Engineer: A glutamate on one helix of the target, a family 8 glycosyl transferase from Cyanophyceae, is gripped by both backbone and side chains of the starting nanobody.

The target sequence is MNIAEKSFCFCTLALGEKYRLMVKELANDLQQYSSGTKLIVGTDKPNDFDSEPNIIAFKLNQQGVLHCYNDKRFVLEKALLNFKTAIYIDADTKIVETIPNDLLFPAGLIGCHKNMFEHITRYRPQDVEKLTKMSLKLNIKFEEAQWIGESLFIITKDAGKEQDFLKTWSKLATYSELRGMYSGEGNIMGLAAAKVGWQINKSESWDFLKQISQHLDASRQRSKQAFWSYFKSKLAYHYRLNKIRLLALKDFSFYYL

The starting nanobody is QVQLVESGGGLVQPGGSLRLSCAASGFTFDDYNMNWVRQPPGKGLEWVSGIGAYTGLTTYADSVEGRFTIIRDNDKKMVYLQMTSLKTEDTAVYYCARERKGKLGRNQPAFDVEGQGTQVTVSS

Modelled complex:
């Protein structure tokens, strides 16, 4: 088995030109502050990164019916097949300080976290019933479920539980989107973590990474949508929705009953 | 012994359809991303499609998206490539490939096992 250059990598999504440009800035920060660290990028145009020495890009078109938020799982899959630890960070983030090569990453899922019921009643009250039903279908205690912060989180291999986590996340993403729940991936991740027996914790490594990073929140700088772009987005929505409807027939009782 | 065996190639007219099959043995199939690659006459290998081990993500080269469908069956340890709307430029030897772990290929997967290949010829 070949050994990766480091035990950890960063990974992110870069769908569309705005985010592809931001990922190049993030990669430059990593070259400066974490020499030798790879950034795995799921992107619609991987060839845009041919000249970026620390980016490993792979082709990814949006899979989420309306939004790409649950599409983070695809970059984590790619990262965890190749590295012990995957650090997910939003593409619109700056790194402003040196990252030590010897950071320690506990097995499992690490990130900002809250009790799920407390979080969703404040931010997503319309989703309480759906998330409760998902917990019942997974045979987990909803009161013990946690939300995880979506902009920076870390997964370290845990004896195969990371595989079941990704499988569970994928089932829940499809289940939720079939019911019109297109966002809130931190809740979906939290249910998947509970299913595999992970308790989400912060660690010194996460606290350090959070301290040295600045999330710019580029979603507030939205461009106006042209008429033809709007029409194409509607066609893509229906295409993706029908795609997951067909996929879900392979496990009809889970998805439809 | 790790093995991938392709089948289902043949001669087809432009606009036609074919389904390629890949039988896998000798490894924990469920834990690997699986891919199709092709070698057109006189050219190098080019990646065609991939399917994720855990997420089930399907990915396609731009040249085949909308026309080809990759499918995996973990119970039968099979990968399929359903090809439709075939064009003469799709003529190639098609290989099933296991995605390598622990070493990344730039812009496309790296592979550590390939099959013997199956010839697809699209000609009028």
């Amino acid at each position: 088995m070949n050994i990766a250059e480091k035990s950890f990598c960063f990974c992110t999504l870069a769908l569309g030109e705005k985010y592809r440009l931001m990922v190049k800035e993030l990669a430059n920060d990593l070259q400066q502050y974490s020499s030798g660290t790879k950034l795995i990028v799921g992107t619609d145009k991987p060839n845009d990164f041919d000249s970026e020495p620390n980016i490993i890009a792979f082709k990814l078109n949006q899979q989420g019916v309306l939004h790409c938020y649950n599409d983070k799982r695809f970059v984590l899959e790619k990262a965890l097949l190749n590295f012990k630890t995957a650090i997910y960070i939003d593409a619109d983030t700056k790194i402003v300080e040196t990252i030590p090569n010897d950071l320690l990453f506990p097995a499992g899922l690490i990130g900002c976290h809250k009790n799920m019921f407390e979080h969703i009643t404040r931010y997503r009250p319309q989703d309480v019933e759906k998330l409760t039903k998902m917990s019942l279908k997974l045979n987990i205690k909803f009161e013990e479920a946690q939300w995880i912060g979506e902009s920076l989180f870390i997964i370290t291999k845990d004896a195969g539980k990371e595989q079941d986590f990704l499988k569970t996340w994928s089932k829940l993403a499809t289940y939720s989107e079939l019911r019109g729940m297109y966002s809130g991936e931190g809740n979906i991740m939290g249910l998947a973590a509970a299913k595999v027996g992970w308790q989400i914790n912060k660690s010194e490594s996460w606290d350090f990474l959070k301290q040295i990073s600045q999330h710019l929140d580029a979603s507030r700088q939205r461009s106006k949508q042209a008429f033809w772009s709007y029409f194409k987005s509607k066609l893509a929505y229906h295409y993706r929705l029908n795609k997951i409807r067909l996929l879900a027939l392979k496990d009809f009782s889970f998805y439809y009953l | 012994q790790v093995q991938l065996v392709e089948s289902g190639g043949g001669l087809v007219q432009p606009g036609g359809s074919l389904r390629l099959s890949c039988a896998a043995s000798g490894f924990t199939f469920d834990d690997y991303n699986m891919n199709w690659v092709r070698q057109p006459p006189g050219k190098g290998l080019e990646w065609v499609s991939g399917i994720g081990a855990y997420t089930g993500l399907t990915t396609y080269a731009d040249s085949v998206e909308g026309r080809f469908t990759i499918i995996r069956d973990n119970d039968k340890k099979m990968v399929y490539l359903q090809m439709t709307s075939l064009k003469t430029e799709d003529t190639a030897v098609y290989y099933c490939a296991r995605e390598r772990k622990g070493k990344l290929g730039r812009n496309q997967p790296a592979f550590d096992v390939e099959g013997q290949g199956t010839q697809v010829t699209v000609s009028s």

What surrounds that glutamate?

Analyst: The structures and binding effects here are model predictions, and experiments might show otherwise. Numbering is sequential along each chain, with no antibody scheme. The glutamate is target Glu77, hydrogen bonded to Tyr54 and Thr55 in the binder's CDR2 loop. In CDR3, Glu99 forms a salt bridge with target Lys78, and the rest of the loop reaches from target Leu81 and Asn82 to the strand around Ile56.

Engineer: What does R106P, in CDR3, do?

Analyst: The variant ranks lower. Binder Arg106 hydrogen bonds to the backbone of target Asp50, Glu52, Pro53 and Ile55, where a loop leads into a strand. Proline has no donor to offer and makes no lasting contact, which probably explains the loss. The starting design remains the parent.

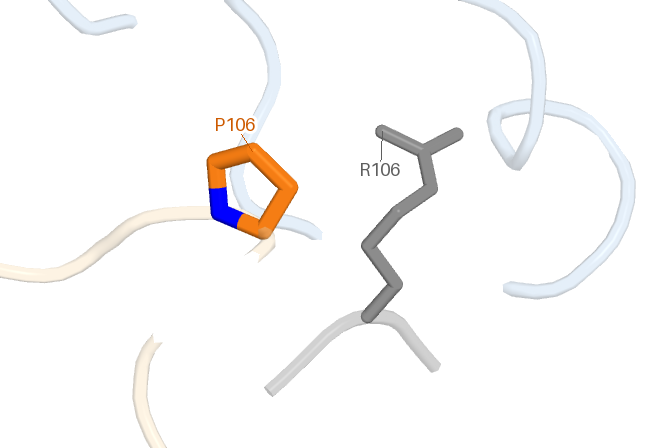
R106P is shown with the old side chain gray and the new one orange; target residues, blue in close-ups, are too distant to appear here. In every panel, a dashed line is a polar contact in that particular model; the discussion ignores those that don't recur across predictions.

Engineer: And Y54P/G102N, which changes both loops?

Analyst: It is predicted to be strongly deleterious and is dropped. In the parent, Tyr54 lies against target Glu77, Gln163 and Lys167, while the Gly102 backbone bonds to target Leu81 and Asn82. The variant has no reliable bound arrangement. Proline may disrupt the backbone bond to Glu77, but this pair alone cannot assign blame.

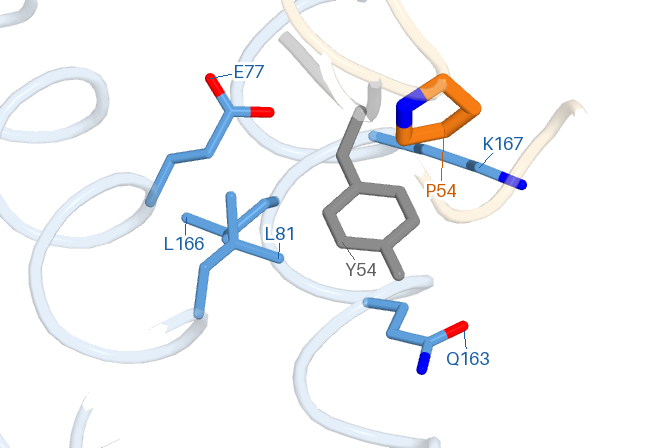
Y54P is overlaid on the parent's pose, with target Glu77, Leu81, Gln163, Leu166 and Lys167.

Engineer: What about Y54L/G102N?

Analyst: The modelled interface improves, and this becomes the parent. Leu54 gives up tyrosine's hydrogen bond to target Gln163, keeps the other contacts and adds target Leu166, a suitable hydrophobic partner. Asn102 retains glycine's backbone bonds. Neither substitution can take sole credit, though the shared Asn102 points to proline as the previous variant's problem.

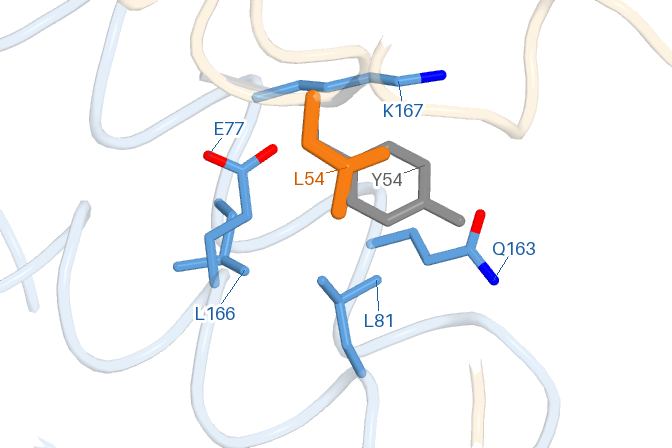
Y54L is shown among target Glu77, Leu81, Gln163, Leu166 and Lys167.

Engineer: How does R106P fare on this parent?

Analyst: It ranks far lower. Arginine's bonds to the backbone of target Asp50, Glu52 and Pro53 are removed, and the binder can no longer be placed with confidence. Arg106 stays, and appears to be an anchor in both backgrounds, although proline may also distort CDR3.

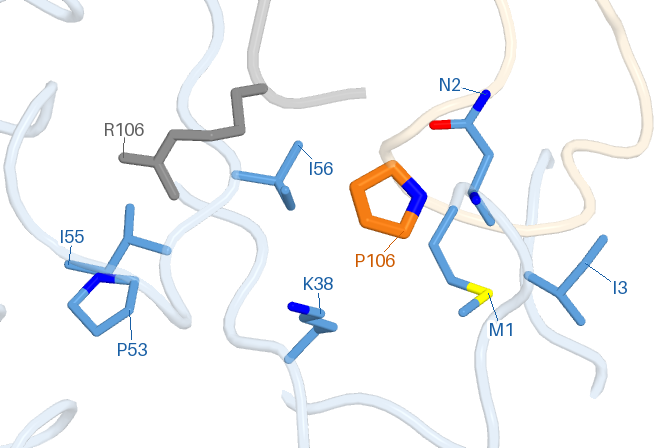
R106P is overlaid on the parent's pose, near target residues including Lys38, Pro53, Ile55 and Ile56.

Engineer: What happens with G52F, in CDR2?

Analyst: It is computed to be favorable and is carried forward. Glycine only grazes target Glu77, whereas phenylalanine rests against target Phe58, Phe74, Glu77 and Lys78. The ring probably fills an empty, partly aromatic space between strand and helix. The backbone of neighboring binder Ala53 also gains a bond to Glu77.

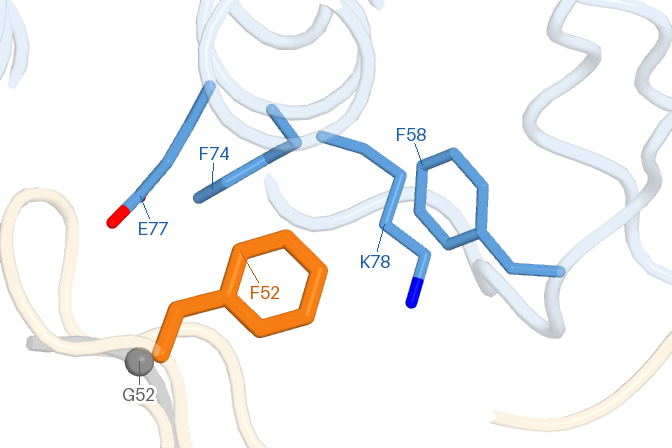
G52F is shown with target Phe58, Phe74, Glu77 and Lys78.

Engineer: And K101P, in CDR3?

Analyst: It is predicted to be neutral, so the parent keeps Lys101. Lysine leans on target Leu81, while proline only brushes Leu81 and Asn82. Binder Asn102 loses its backbone bond to Leu81, but binder Lys103 gains a salt bridge with target Glu5 and packing against Asn82 and Phe83. The gains and losses may cancel.

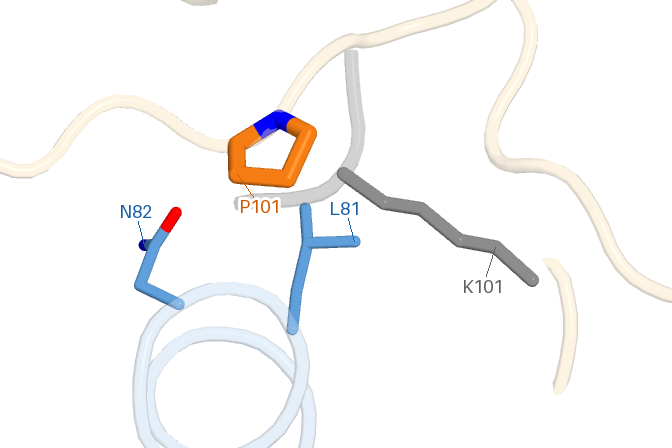
K101P is shown beside target Leu81 and Asn82.

Engineer: What does N102D do next door?

Analyst: The ranking is about the same, and Asn102 stays. Aspartate preserves the backbone bond to target Leu81 and trades the one to Asn82 for a salt bridge with target Lys157. A surface charge pair often barely repays the cost of shedding water, which may be the case here.

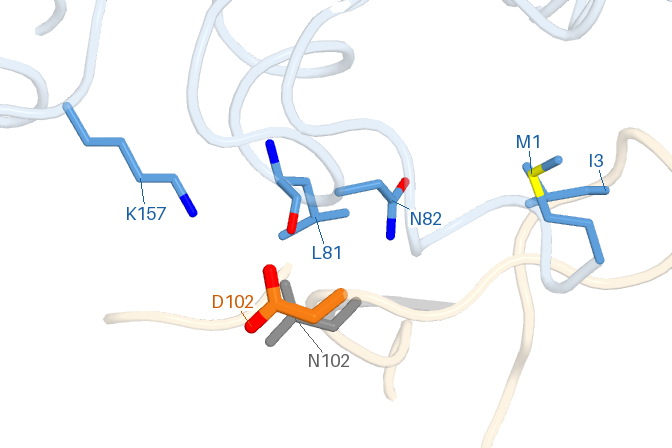
N102D is shown with target Met1, Ile3, Leu81, Asn82 and Lys157.

Engineer: How about N33R, in CDR1?

Analyst: The modelled interface deteriorates sharply, and the substitution is discarded. Asn33 sits at the fringe of target Glu77 and Leu81. Arginine brings a positive charge close to target Lys78, so repulsion is a likely cause, perhaps with crowding. Binder Lys103 and Arg106 also lose bonds to target Asn82 and Glu52, respectively.

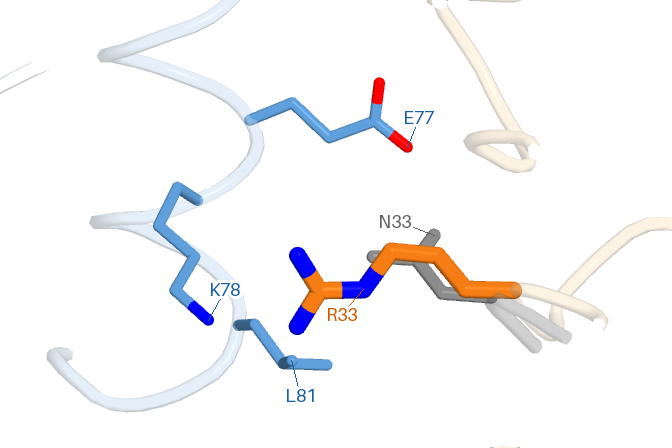
N33R is shown near target Glu77, Lys78 and Leu81.

Engineer: And the same exchange in CDR3, N107R?

Analyst: This variant ranks higher and becomes the parent. Asn107 bonds to target Asp50 and the backbone of Ala57, yet arginine finds no stable partner. Instead, neighboring binder Gln108 settles against the target strand at Ile56, Ala57 and Phe58, while binder Glu65 loses a salt bridge with target Lys59. The benefit may come indirectly through Gln108, since arginine's own contacts do not explain it.

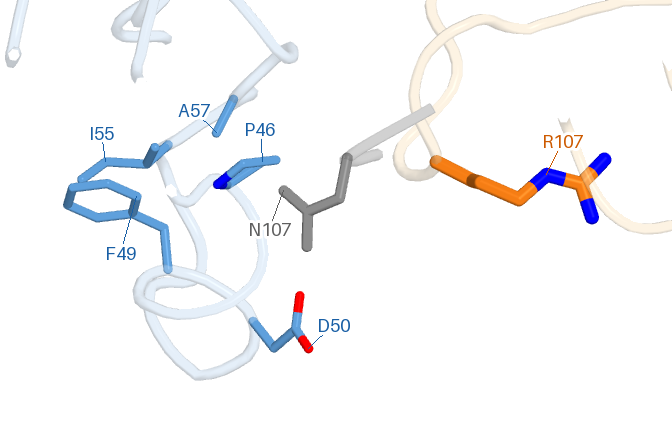
N107R is shown with target Pro46, Phe49, Asp50, Ile55 and Ala57.

Engineer: Back in CDR2, what comes of F52Q?

Analyst: It is computed to be unfavorable, so Phe52 stays. Glutamine hydrogen bonds to target Glu77 and touches Lys78, but gives up the contacts with target Phe58 and Phe74. Binder Gln108 also loses part of its hold. An added polar bond apparently cannot replace the aromatic packing.

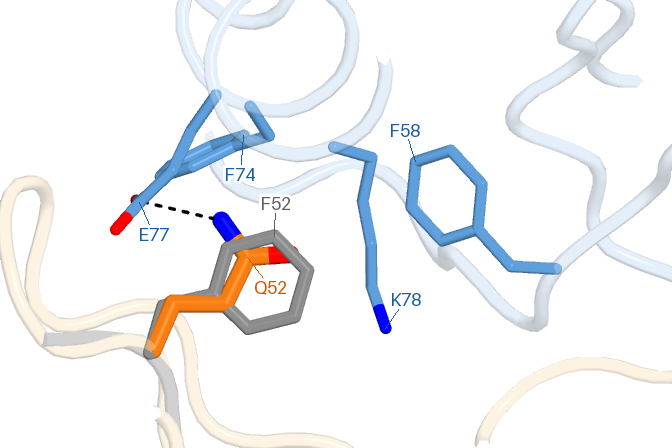
F52Q is shown among target Phe58, Phe74, Glu77 and Lys78.

Engineer: What about F52H/L57V?

Analyst: That pair ranks far lower and is not kept. In the parent, Phe52 and Leu57 both meet target Phe74, and Leu57 also reaches target Leu60 and Gln63. No dependable pose emerges for the variant. A more polar ring and a shorter side chain could both cover this patch less well, but their effects cannot be separated.

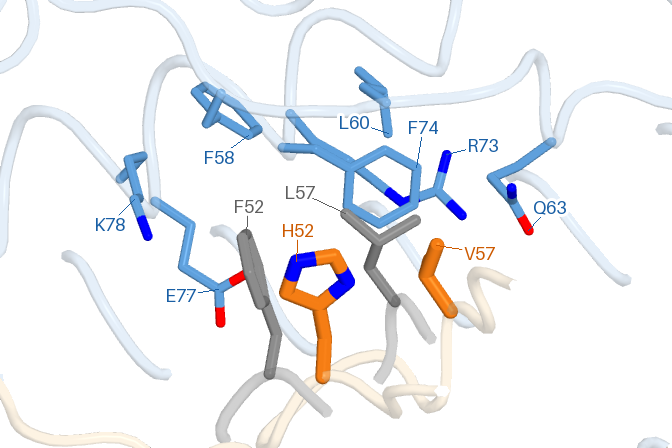
F52H/L57V is shown with target residues including Phe58, Leu60, Gln63, Phe74 and Glu77.

Engineer: How does K103T, in CDR3, come out?

Analyst: It is predicted to be deleterious, leaving the parent unchanged. Threonine keeps lysine's backbone bond to target Asn82 and adds hydrogen bonding and packing there. However, binder Leu104 loses its packing against target Lys38 and Asn82, and Arg106 its bond to the target's Asp50 backbone. Both gain other contacts, so the cause is uncertain, but the loop may sit less well overall.

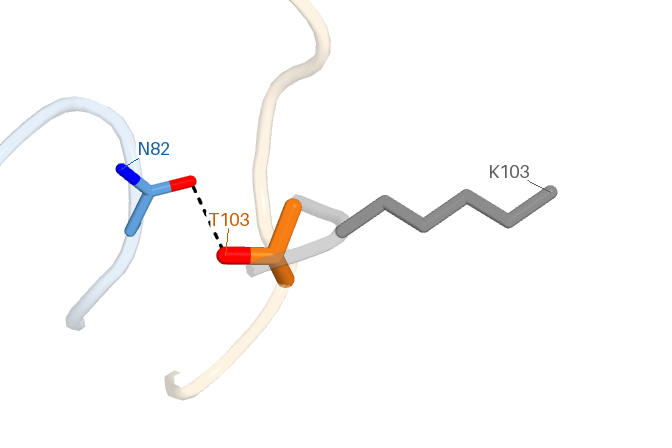
K103T is shown beside target Asn82.

Engineer: And L54W, in CDR2?

Analyst: It is computed to be strongly unfavorable, and Leu54 is retained. Tryptophan keeps leucine's contacts and adds target Leu80, Leu81 and Glu162. Meanwhile, binder Glu99 loses its packing against Leu81, and Asn102 its backbone bond to that residue. The bulky ring may win its contacts at the expense of CDR3.

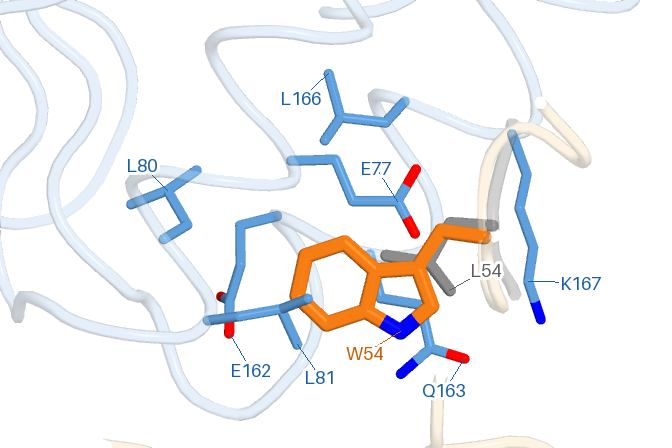
L54W is shown with target Glu77, Leu80, Leu81, Glu162, Gln163, Leu166 and Lys167.

Engineer: What does F52R do?

Analyst: The variant ranks far below the parent and is set aside. The binder adopts a different pose, with position 52 leaving target Phe58, Phe74 and Glu77 for salt bridges with target Glu25 and Asp29, close to the like charge of Lys94. This suggests that the original aromatic patch accommodates a long, charged side chain poorly.

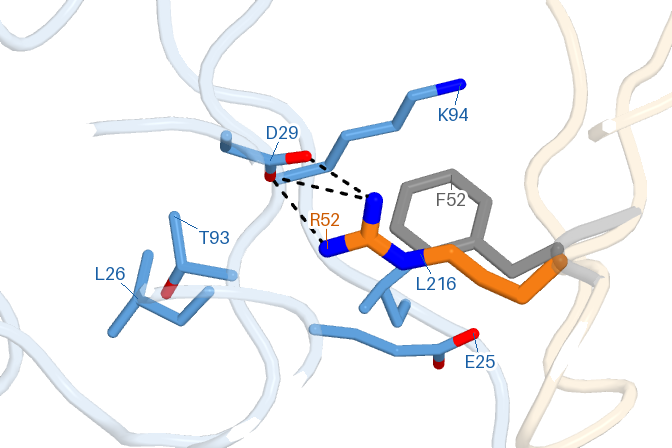
F52R is shown in the new pose, the old binder overlaid, with target residues including Glu25, Asp29, Lys94 and Leu216.

Engineer: How about E99Y/N102Y, both in CDR3?

Analyst: The modelled interface deteriorates greatly, and neither is adopted. Tyr99 still touches target Leu81 but replaces the salt bridge to Lys78 with a hydrogen bond and packing. Tyr102 meets target Ile56 and loses the backbone bond to Leu81. The pose shifts, and binder Leu54 parts from target Leu166. Lost charge pairing, added bulk or both could be responsible.

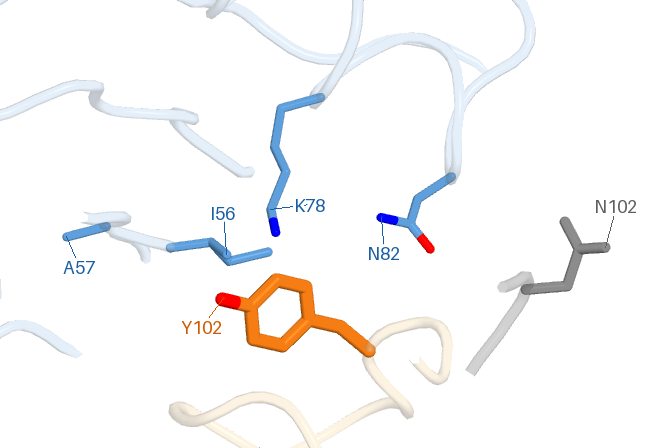
N102Y is shown in the new pose, the old binder overlaid, with target Ile56, Ala57, Lys78 and Asn82.

Engineer: Which design is best overall?

Analyst: The one carrying G52F/Y54L/G102N/N107R, which ranks far higher than the start and has a confidently predicted interface. Its sequence is QVQLVESGGGLVQPGGSLRLSCAASGFTFDDYNMNWVRQPPGKGLEWVSGIFALTGLTTYADSVEGRFTIIRDNDKKMVYLQMTSLKTEDTAVYYCARERKNKLGRRQPAFDVEGQGTQVTVSS

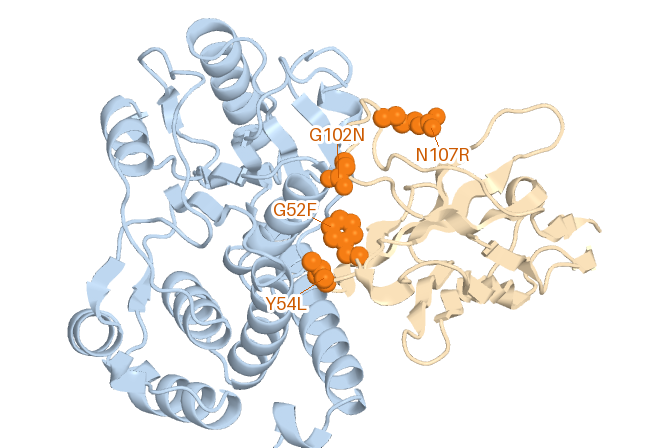
The final complex is shown with the target pale blue, the binder pale orange and the side chains of G52F/Y54L/G102N/N107R as orange spheres.

Engineer: So what does this target want from a binder?

Analyst: In CDR2, the predictions favor hydrophobic packing around hydrogen bonds to target Glu77, which come from binder positions 53 to 55. They favor phenylalanine at 52, against target Phe58 and Phe74, and a medium-sized hydrophobic residue at 54, reaching target Leu166. Binder Leu57 extends that surface, though it is never varied alone.

In CDR3, the preferred design pairs acidic Glu99 with target Lys78 and bonds the backbone at 102 and 103 to target Leu81 and Asn82, with asparagine or aspartate about equally suitable at 102. Binder Leu104 supplies hydrophobic packing, Arg106 donates bonds to the target backbone around Glu52, and Arg107 seems to help Gln108 lie along the target strand.

The predictions disfavor proline at 54 or 106, although 101 tolerates it. They also count against glutamine or arginine at 52, tryptophan at 54, arginine at 33, threonine at 103, and the pairs F52H/L57V and E99Y/N102Y. Extra contacts at one position seem to be worth little when they loosen the hold of CDR3.